# Reshaping a minibinder against a DUF6950 protein

A phenylalanine, set beside a proline at the start of a short helix, is the most distinctive residue of this site on a DUF6950 domain-containing protein from Alphaproteobacteria. The site also takes in loops rich in alanine and glycine, an aspartate and an arginine on strands, and a helical isoleucine and threonine. All structures and outcomes here are computed, not measured.

Target sequence: MTRLPDWPERLAALITAAERRPFDAARWNCGRFAMATVVACTGERPSWQHCPTLAEMADTAGYPRVPVPFAGAGDVVLAANPDRLGVVLDAGRAAFVGASGLVRLPITACAIAWRVG

Starting minibinder, 91 residues: MKKMSEEDFYAAFKSIEKALEEGEISEKEYDDLTVFVKLRFQESQGVPPSDPEELREFERRAEENPEEFRKMLERAYEKGWIPLPVEEAAQ

Modelled complex:
């Protein structure tokens, strides 16, 4: 699976669109957000299967885990307490769905990363 | 080559995050310092950078204003935000 040639612009547009979109358990949760970021970068929906944990679910799409210090923009990450899937934005930060829109956490808050593309 | 552990990576990132929070560095400096530490860590692991475009962009920004980058890095080392190798003082 490869990234689209214009993936940086597509990801940026998604982030802008999602910036103030609040969490909703049924319609807009961390799984749906992470899926949207993968679609923005690759044009394809990840084939995530339901699993007891978010980490197990993210593993099912076949994206390899990478150490967090090697993750780059567009890669999916997991932050803990609570477990949340998000997307790396740059060297220092990742984005996650919050109650009032996206929140940005430092990369040091992320426990697992998956290489998208 | 100075070896940089994952512990060194996370300690440096936490220090840089705190410096931004306390207003000691700008957002631009935060972006530059986090890229610097990431690239240095990856280089110290003996593998190519995971994002070659990030390296090229970082190098381009550093070349556009090298005195500013040098001063930023010197300050970061002086403040202890970036760990210094015992064998060699990296700048």
């Amino acid at each position: 699976m490869t990234r689209l040639p214009d993936w940086p612009e597509r990801l940026a547009a998604l982030i802008t669109a999602a910036e103030r979109r609040p969490f909703d358990a049924a319609r807009w949760n961390c799984g749906r957000f992470a899926m949207a970021t993968v679609v923005a970068c690759t044009g394809e929906r990840p084939s995530w299967q339901h699993c007891p944990t978010l980490a197990e679910m993210a593993d099912t799409a076949g994206y390899p885990r990478v150490p967090v210090p090697f993750a780059g923009a567009g890669d999916v990450v997991l932050a803990a307490n609570p477990d949340r899937l998000g997307v790396v934005l740059d060297a220092g930060r990742a984005a996650f769905v919050g109650a009032s829109g996206l929140v940005r956490l430092p990369i040091t808050a992320c426990a697992i990363a998956w290489r998208v593309g | 080559m100075k070896k940089m552990s994952e512990e060194d990576f996370y300690a440096a990132f936490k220090s840089i995050e705190k410096a931004l929070e306390e207003g000691e560095i700008s957002e631009k400096e935060y972006d530059d310092l986090t890229v610097f530490v990431k690239l240095r860590f990856q280089e110290s692991q003996g593998v190519p950078p995971s994002d070659p475009e990030e390296l090229r962009e970082f190098e381009r920004r550093a070349e556009e204003n090298p005195e500013e980058f040098r001063k930023m890095l010197e300050r970061a080392y002086e403040k202890g935000w970036i760990p210094l190798p015992v064998e060699e003082a990296a700048q």

Each candidate makes one or two swaps in the running best and is compared with it. Target residues are labelled as such; all others belong to the binder.

## 1. Tyr10→Val and Leu20→Tyr

In helix 1, Tyr10 rests on target Pro69 and Thr108, while Leu20 only grazes target Arg93. Together the swaps are predicted to destabilize the complex severely. No reliable pose emerges. Valine may be too short to replace the ring, but either swap could be responsible.

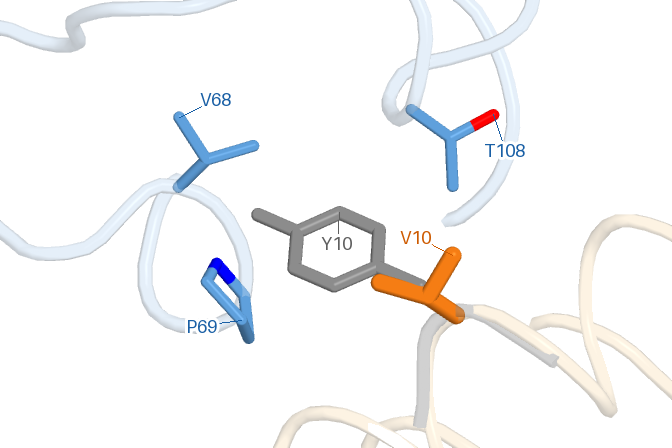
Tyr10→Val near target Val68, Pro69 and Thr108, with the old side chain gray, the new one orange and target residues blue. The close-ups each come from a single predicted structure, whose polar contacts are dashed; the description keeps to bonds found in a majority of the models.

## 2. Glu53→Ile

Glu53, in helix 3, has no lasting contact with the target. Predicted affinity rises, and this candidate becomes the running best. Ile53 lies against target Trp7, and Asp51 gains a hydrogen bond to the backbone of target Ala73. A nonpolar side chain probably extends the interface where a charged one prefers water.

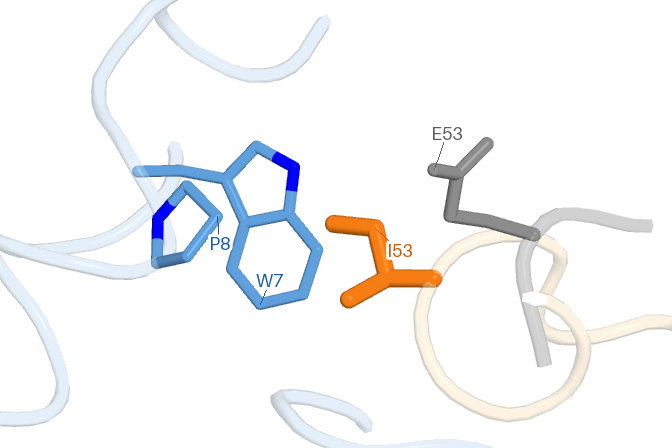
Glu53→Ile beside target Trp7 and Pro8.

## 3. Thr34→Glu and Gln45→Val

Along helix 2, Thr34 sits against target Ala91 and Gly92, and Gln45 against target Phe70. The pair is predicted to diminish binding sharply. The binder cannot be placed with confidence. Glutamate may crowd the loop and repel target Asp90, though its effect is not isolated.

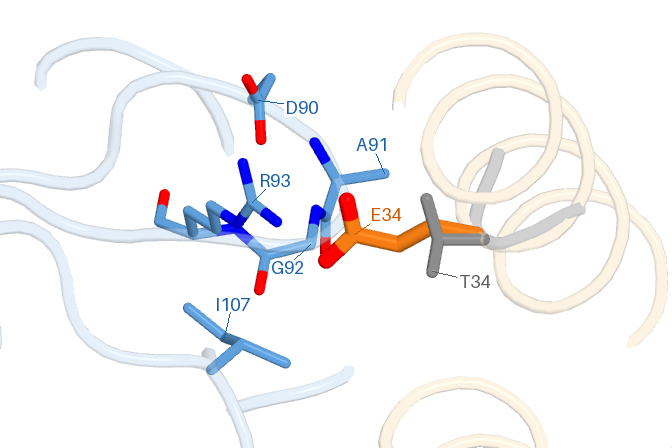
Thr34→Glu, laid onto the earlier pose, with target Asp90, Ala91, Gly92 and Arg93.

## 4. Tyr30→Gln

Tyr30, in helix 2, lies against target Gly92 and Arg93 and hydrogen-bonds to that glycine's backbone. Predicted affinity falls steeply. No dependable pose results, suggesting that glutamine, although able to form hydrogen bonds, lacks the necessary reach and flat surface.

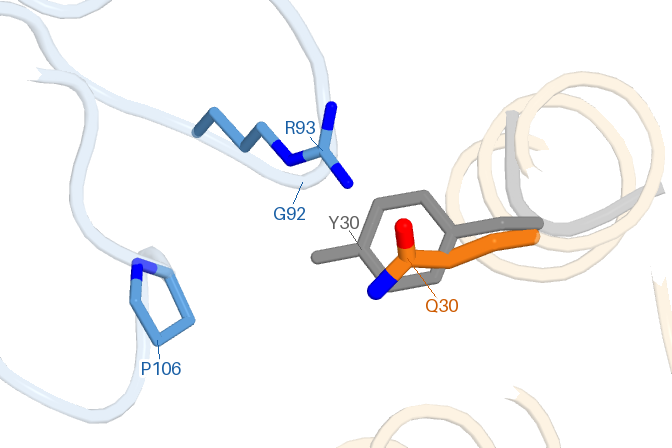
Tyr30→Gln, overlaid on the earlier pose, with target Gly92, Arg93 and Pro106.

## 5. Glu54→Phe

From helix 3, Glu54 touches target Ala91 and hydrogen-bonds to its backbone. The swap is predicted to be harmful. Phe54 spreads across target Ala73, Leu89, Asp90 and Ala91, but cannot form that bond. The wider contact apparently does not repay the loss of a polar partner for the loop.

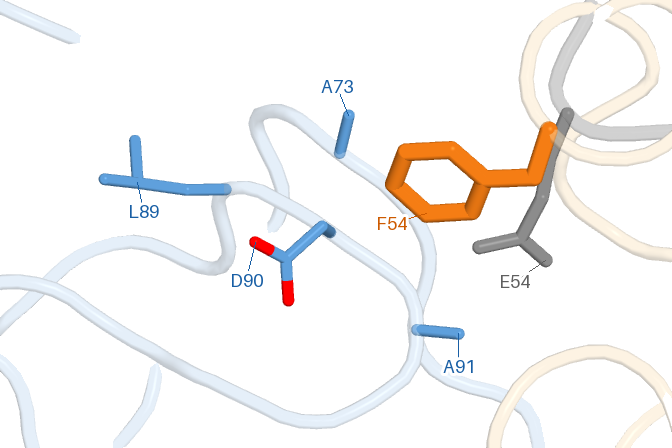
Glu54→Phe among target Ala73, Leu89, Asp90 and Ala91.

## 6. Phe41→Ile and Ser50→Gly

Phe41, in helix 2, covers target Pro69 and Phe70; Ser50, in the following loop, touches target Phe70 and bonds to its backbone. This candidate is predicted to destabilize the complex greatly. Its pose is uncertain, and both lost aromatic packing and a looser loop are plausible causes.

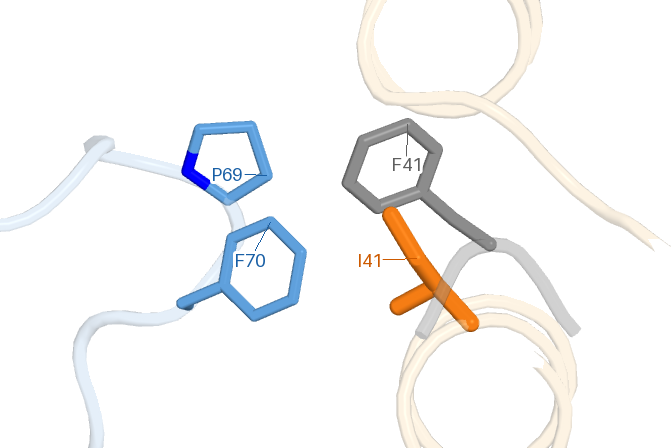
Phe41→Ile beside target Pro69 and Phe70.

## 7. Lys38→Trp and Asp51→Tyr

Lys38, in helix 2, leans on target Ala91 and hydrogen-bonds to the backbone of target Ala71. Loop residue Asp51 bonds to the backbone of target Ala73. A large fall in affinity is predicted. No convincing pose remains, perhaps because bulky rings fit poorly where polar side chains meet the target's main chain.

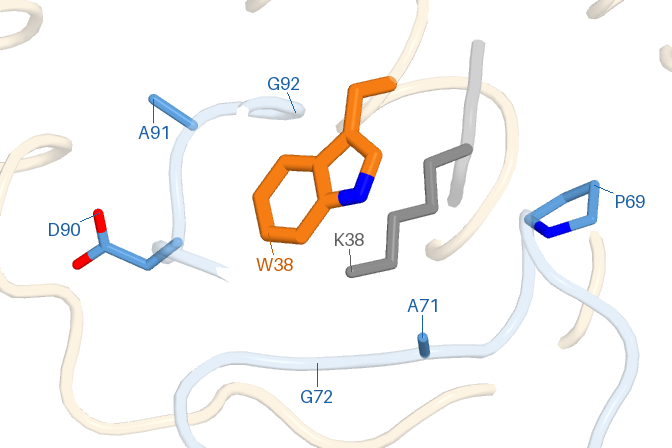
Lys38→Trp with target Pro69, Ala71, Asp90 and Ala91.

## 8. Tyr30→Leu

This swap replaces the ring that meets target Gly92 and Arg93 with a branched, nonpolar side chain. It is predicted to be very harmful, leaving no trustworthy pose. Since neither glutamine nor leucine substitutes, the position probably needs tyrosine's combination of length, ring and hydroxyl.

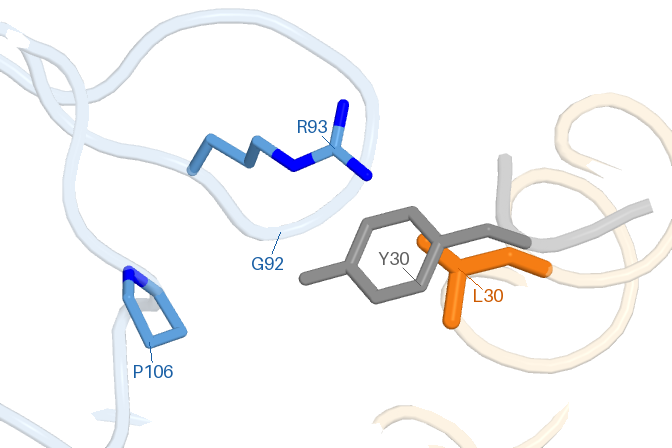
Tyr30→Leu, placed on the earlier pose, with target Gly92, Arg93 and Pro106.

## 9. Phe9→Met

Phe9, in helix 1, presses on target Pro69. Methionine is predicted to diminish binding drastically. The binder's placement is unresolved, but aromatic faces pair well with proline, and a flexible chain may be a poor replacement.

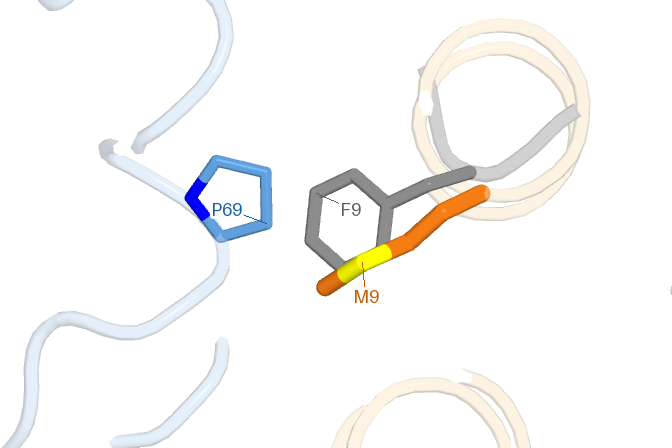
Phe9→Met next to target Pro69.

## 10. Glu54→Gln and Pro85→Ser

Glu54 touches target Ala91 and bonds to its backbone, whereas loop residue Pro85 makes no persistent target contact. The swaps are predicted to boost binding, and both join Ile53 in the running best.

Gln54 keeps the backbone bond, Lys38 adds its own to target Ala91, and Phe9 reaches target Ile107. Ser50 leaves target Phe70 to bond with the backbone of target Ala71. Shedding a negative charge near target Asp90 while preserving the hydrogen bond may explain the gain, though Ser85 could also contribute.

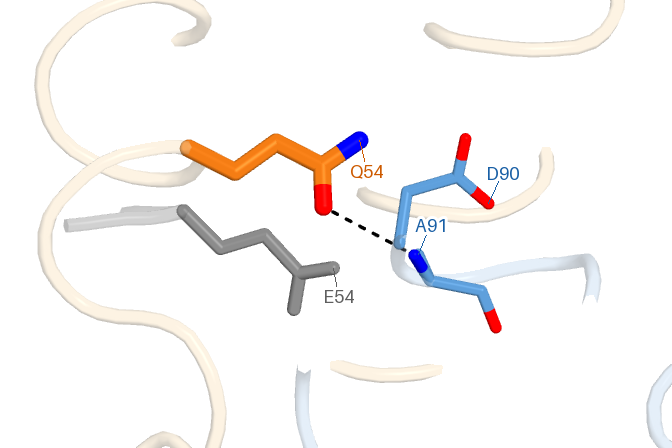
Glu54→Gln beside target Asp90 and Ala91.

## 11. Phe9→Trp and Tyr10→Phe

Phe9 now contacts target Pro69 and Ile107, and Tyr10 spans target Pro69 and Thr108. With these swaps, predicted affinity falls sharply. Trp9 additionally reaches target Thr108, but Phe10 loses target Pro69. The bonds from Lys38, Gln42 and Ser50 to the target backbone at Ala91, Pro69 and Ala71, respectively, disappear. The altered rings may shift how the binder sits.

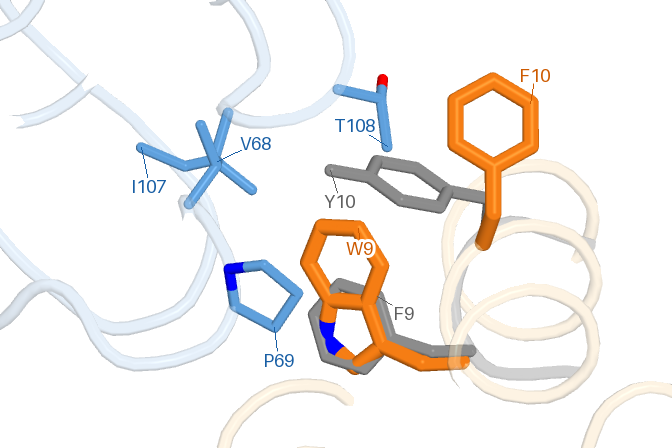
Phe9→Trp and Tyr10→Phe with target Val68, Pro69, Ile107 and Thr108.

## 12. Phe9→Trp

Here only the ring touching target Pro69 and Ile107 changes. The swap is predicted to destabilize the complex. Trp9 keeps both partners, yet despite some new contacts elsewhere, Tyr10 slips off target Pro69, and target Ala91 loses its contact with Val35 and its bond to Lys38. The larger ring seems to displace its neighbors. The steeper drop in candidate 11 suggests that Tyr10's hydroxyl matters too, at least alongside Trp9.

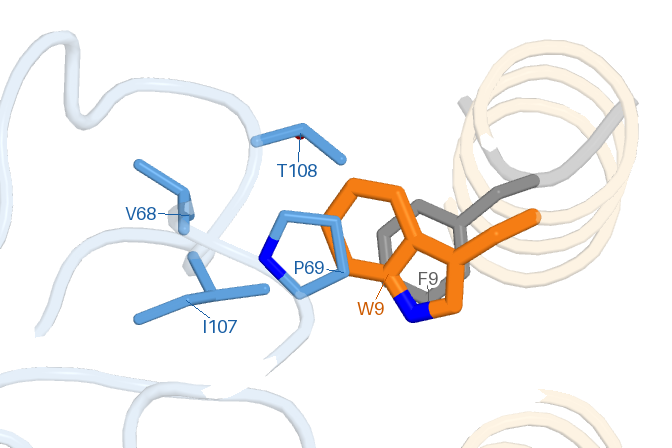
Phe9→Trp with target Val68, Pro69, Ile107 and Thr108.

## 13. Val35→Thr

Val35, in helix 2, nestles against target Ala91. Threonine is predicted to diminish binding. It hardly reaches the alanine, and Gln54 loses its backbone bond there. Although the shapes are similar, a hydroxyl likely suits this nonpolar contact less well than a methyl group.

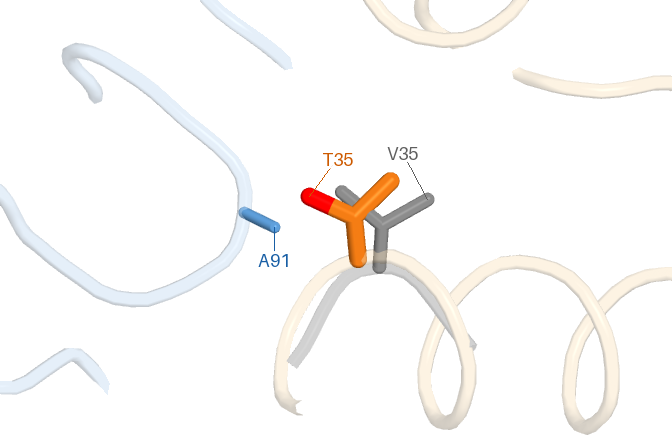
Val35→Thr next to target Ala91.

## 14. Phe13→Tyr and Glu27→Tyr

Phe13, in helix 1, covers target Ile107 and Thr108, while Glu27, in helix 2, forms a salt bridge with target Arg93. The combination is predicted to be highly harmful. No credible pose is found; burying a hydroxyl, removing the charge pair, or both could be the cause.

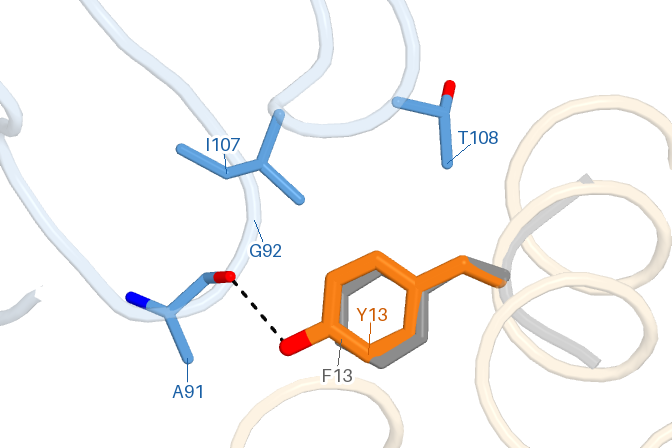
Phe13→Tyr among target Ala91, Gly92, Ile107 and Thr108.

## 15. Phe9→Trp and Val35→Thr

Phe9 rests on target Pro69 and Ile107, and Val35 on target Ala91. Predicted affinity falls a long way, further than with either swap alone. Trp9 adds target Thr108, but Thr35 merely brushes target Ala91, and the bonds from Lys38 to that alanine and Ser50 to target Ala71 vanish. The penalties appear to accumulate.

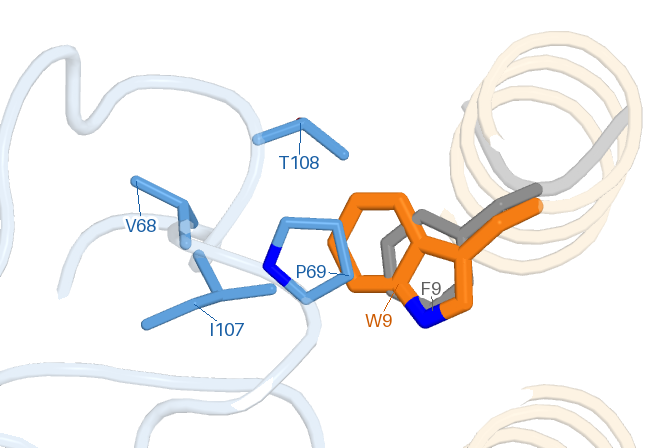
Phe9→Trp in this candidate, near target Val68, Pro69, Ile107 and Thr108.

## 16. Phe9→Trp and Phe41→Leu

Both phenylalanines touch target Pro69, with Phe9 also meeting target Ile107 and Phe41 target Phe70. Replacing them is predicted to destabilize the complex strongly. The new side chains retain those partners, but the same backbone bonds break as in candidate 11. The drop exceeds that for Trp9 alone, so leucine probably supports the fit less well than a ring in this setting.

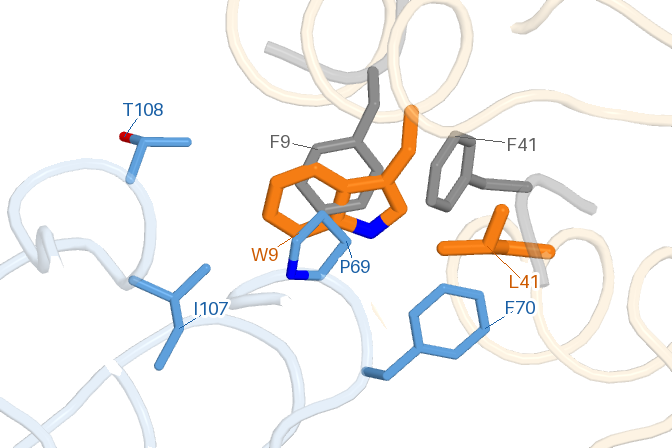
Phe9→Trp and Phe41→Leu with target Pro69, Phe70, Ile107 and Thr108.

## What this target wants from a binder

The overall best is candidate 10, carrying Glu53→Ile, Glu54→Gln and Pro85→Ser. Its predicted affinity is far above that of the starting design, and its interface is modelled with confidence.

Final sequence: MKKMSEEDFYAAFKSIEKALEEGEISEKEYDDLTVFVKLRFQESQGVPPSDPIQLREFERRAEENPEEFRKMLERAYEKGWIPLSVEEAAQ

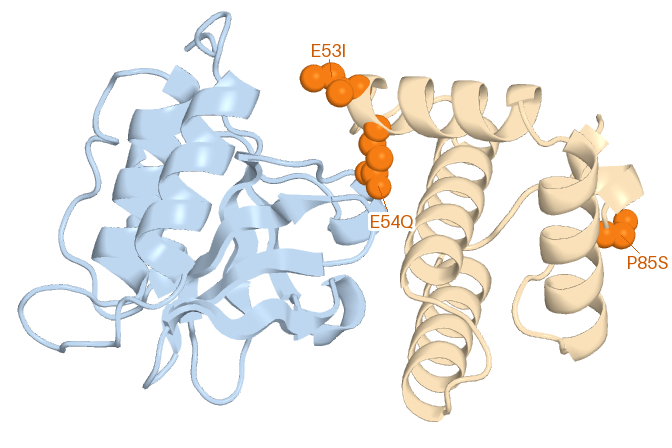
The whole final complex, with the target pale blue, the binder pale orange, and Ile53, Gln54 and Ser85 as orange spheres.

The predictions favor closely fitted aromatic rings, Phe9, Tyr10, Phe13 and Phe41, over target Pro69, Phe70, Ile107 and Thr108. Along target Ala91 to Arg93, they favor compact Thr34, nonpolar Val35, the ring and hydroxyl of Tyr30, and the negative charge of Glu27. Among these, the evidence is clearest for positions 9, 30 and 35, which are each varied alone.

The target's backbone appears to want polar partners such as Lys38, Gln42, Ser50, Asp51 and Gln54. A nonpolar residue is favored at position 53, where isoleucine ends up against target Pro8.

The predictions discourage a larger or more flexible side chain at position 9, a shorter one at 30, a polar one at 35, and trading backbone hydrogen bonds for bulk. A side chain that touches more of this target can still lower predicted affinity.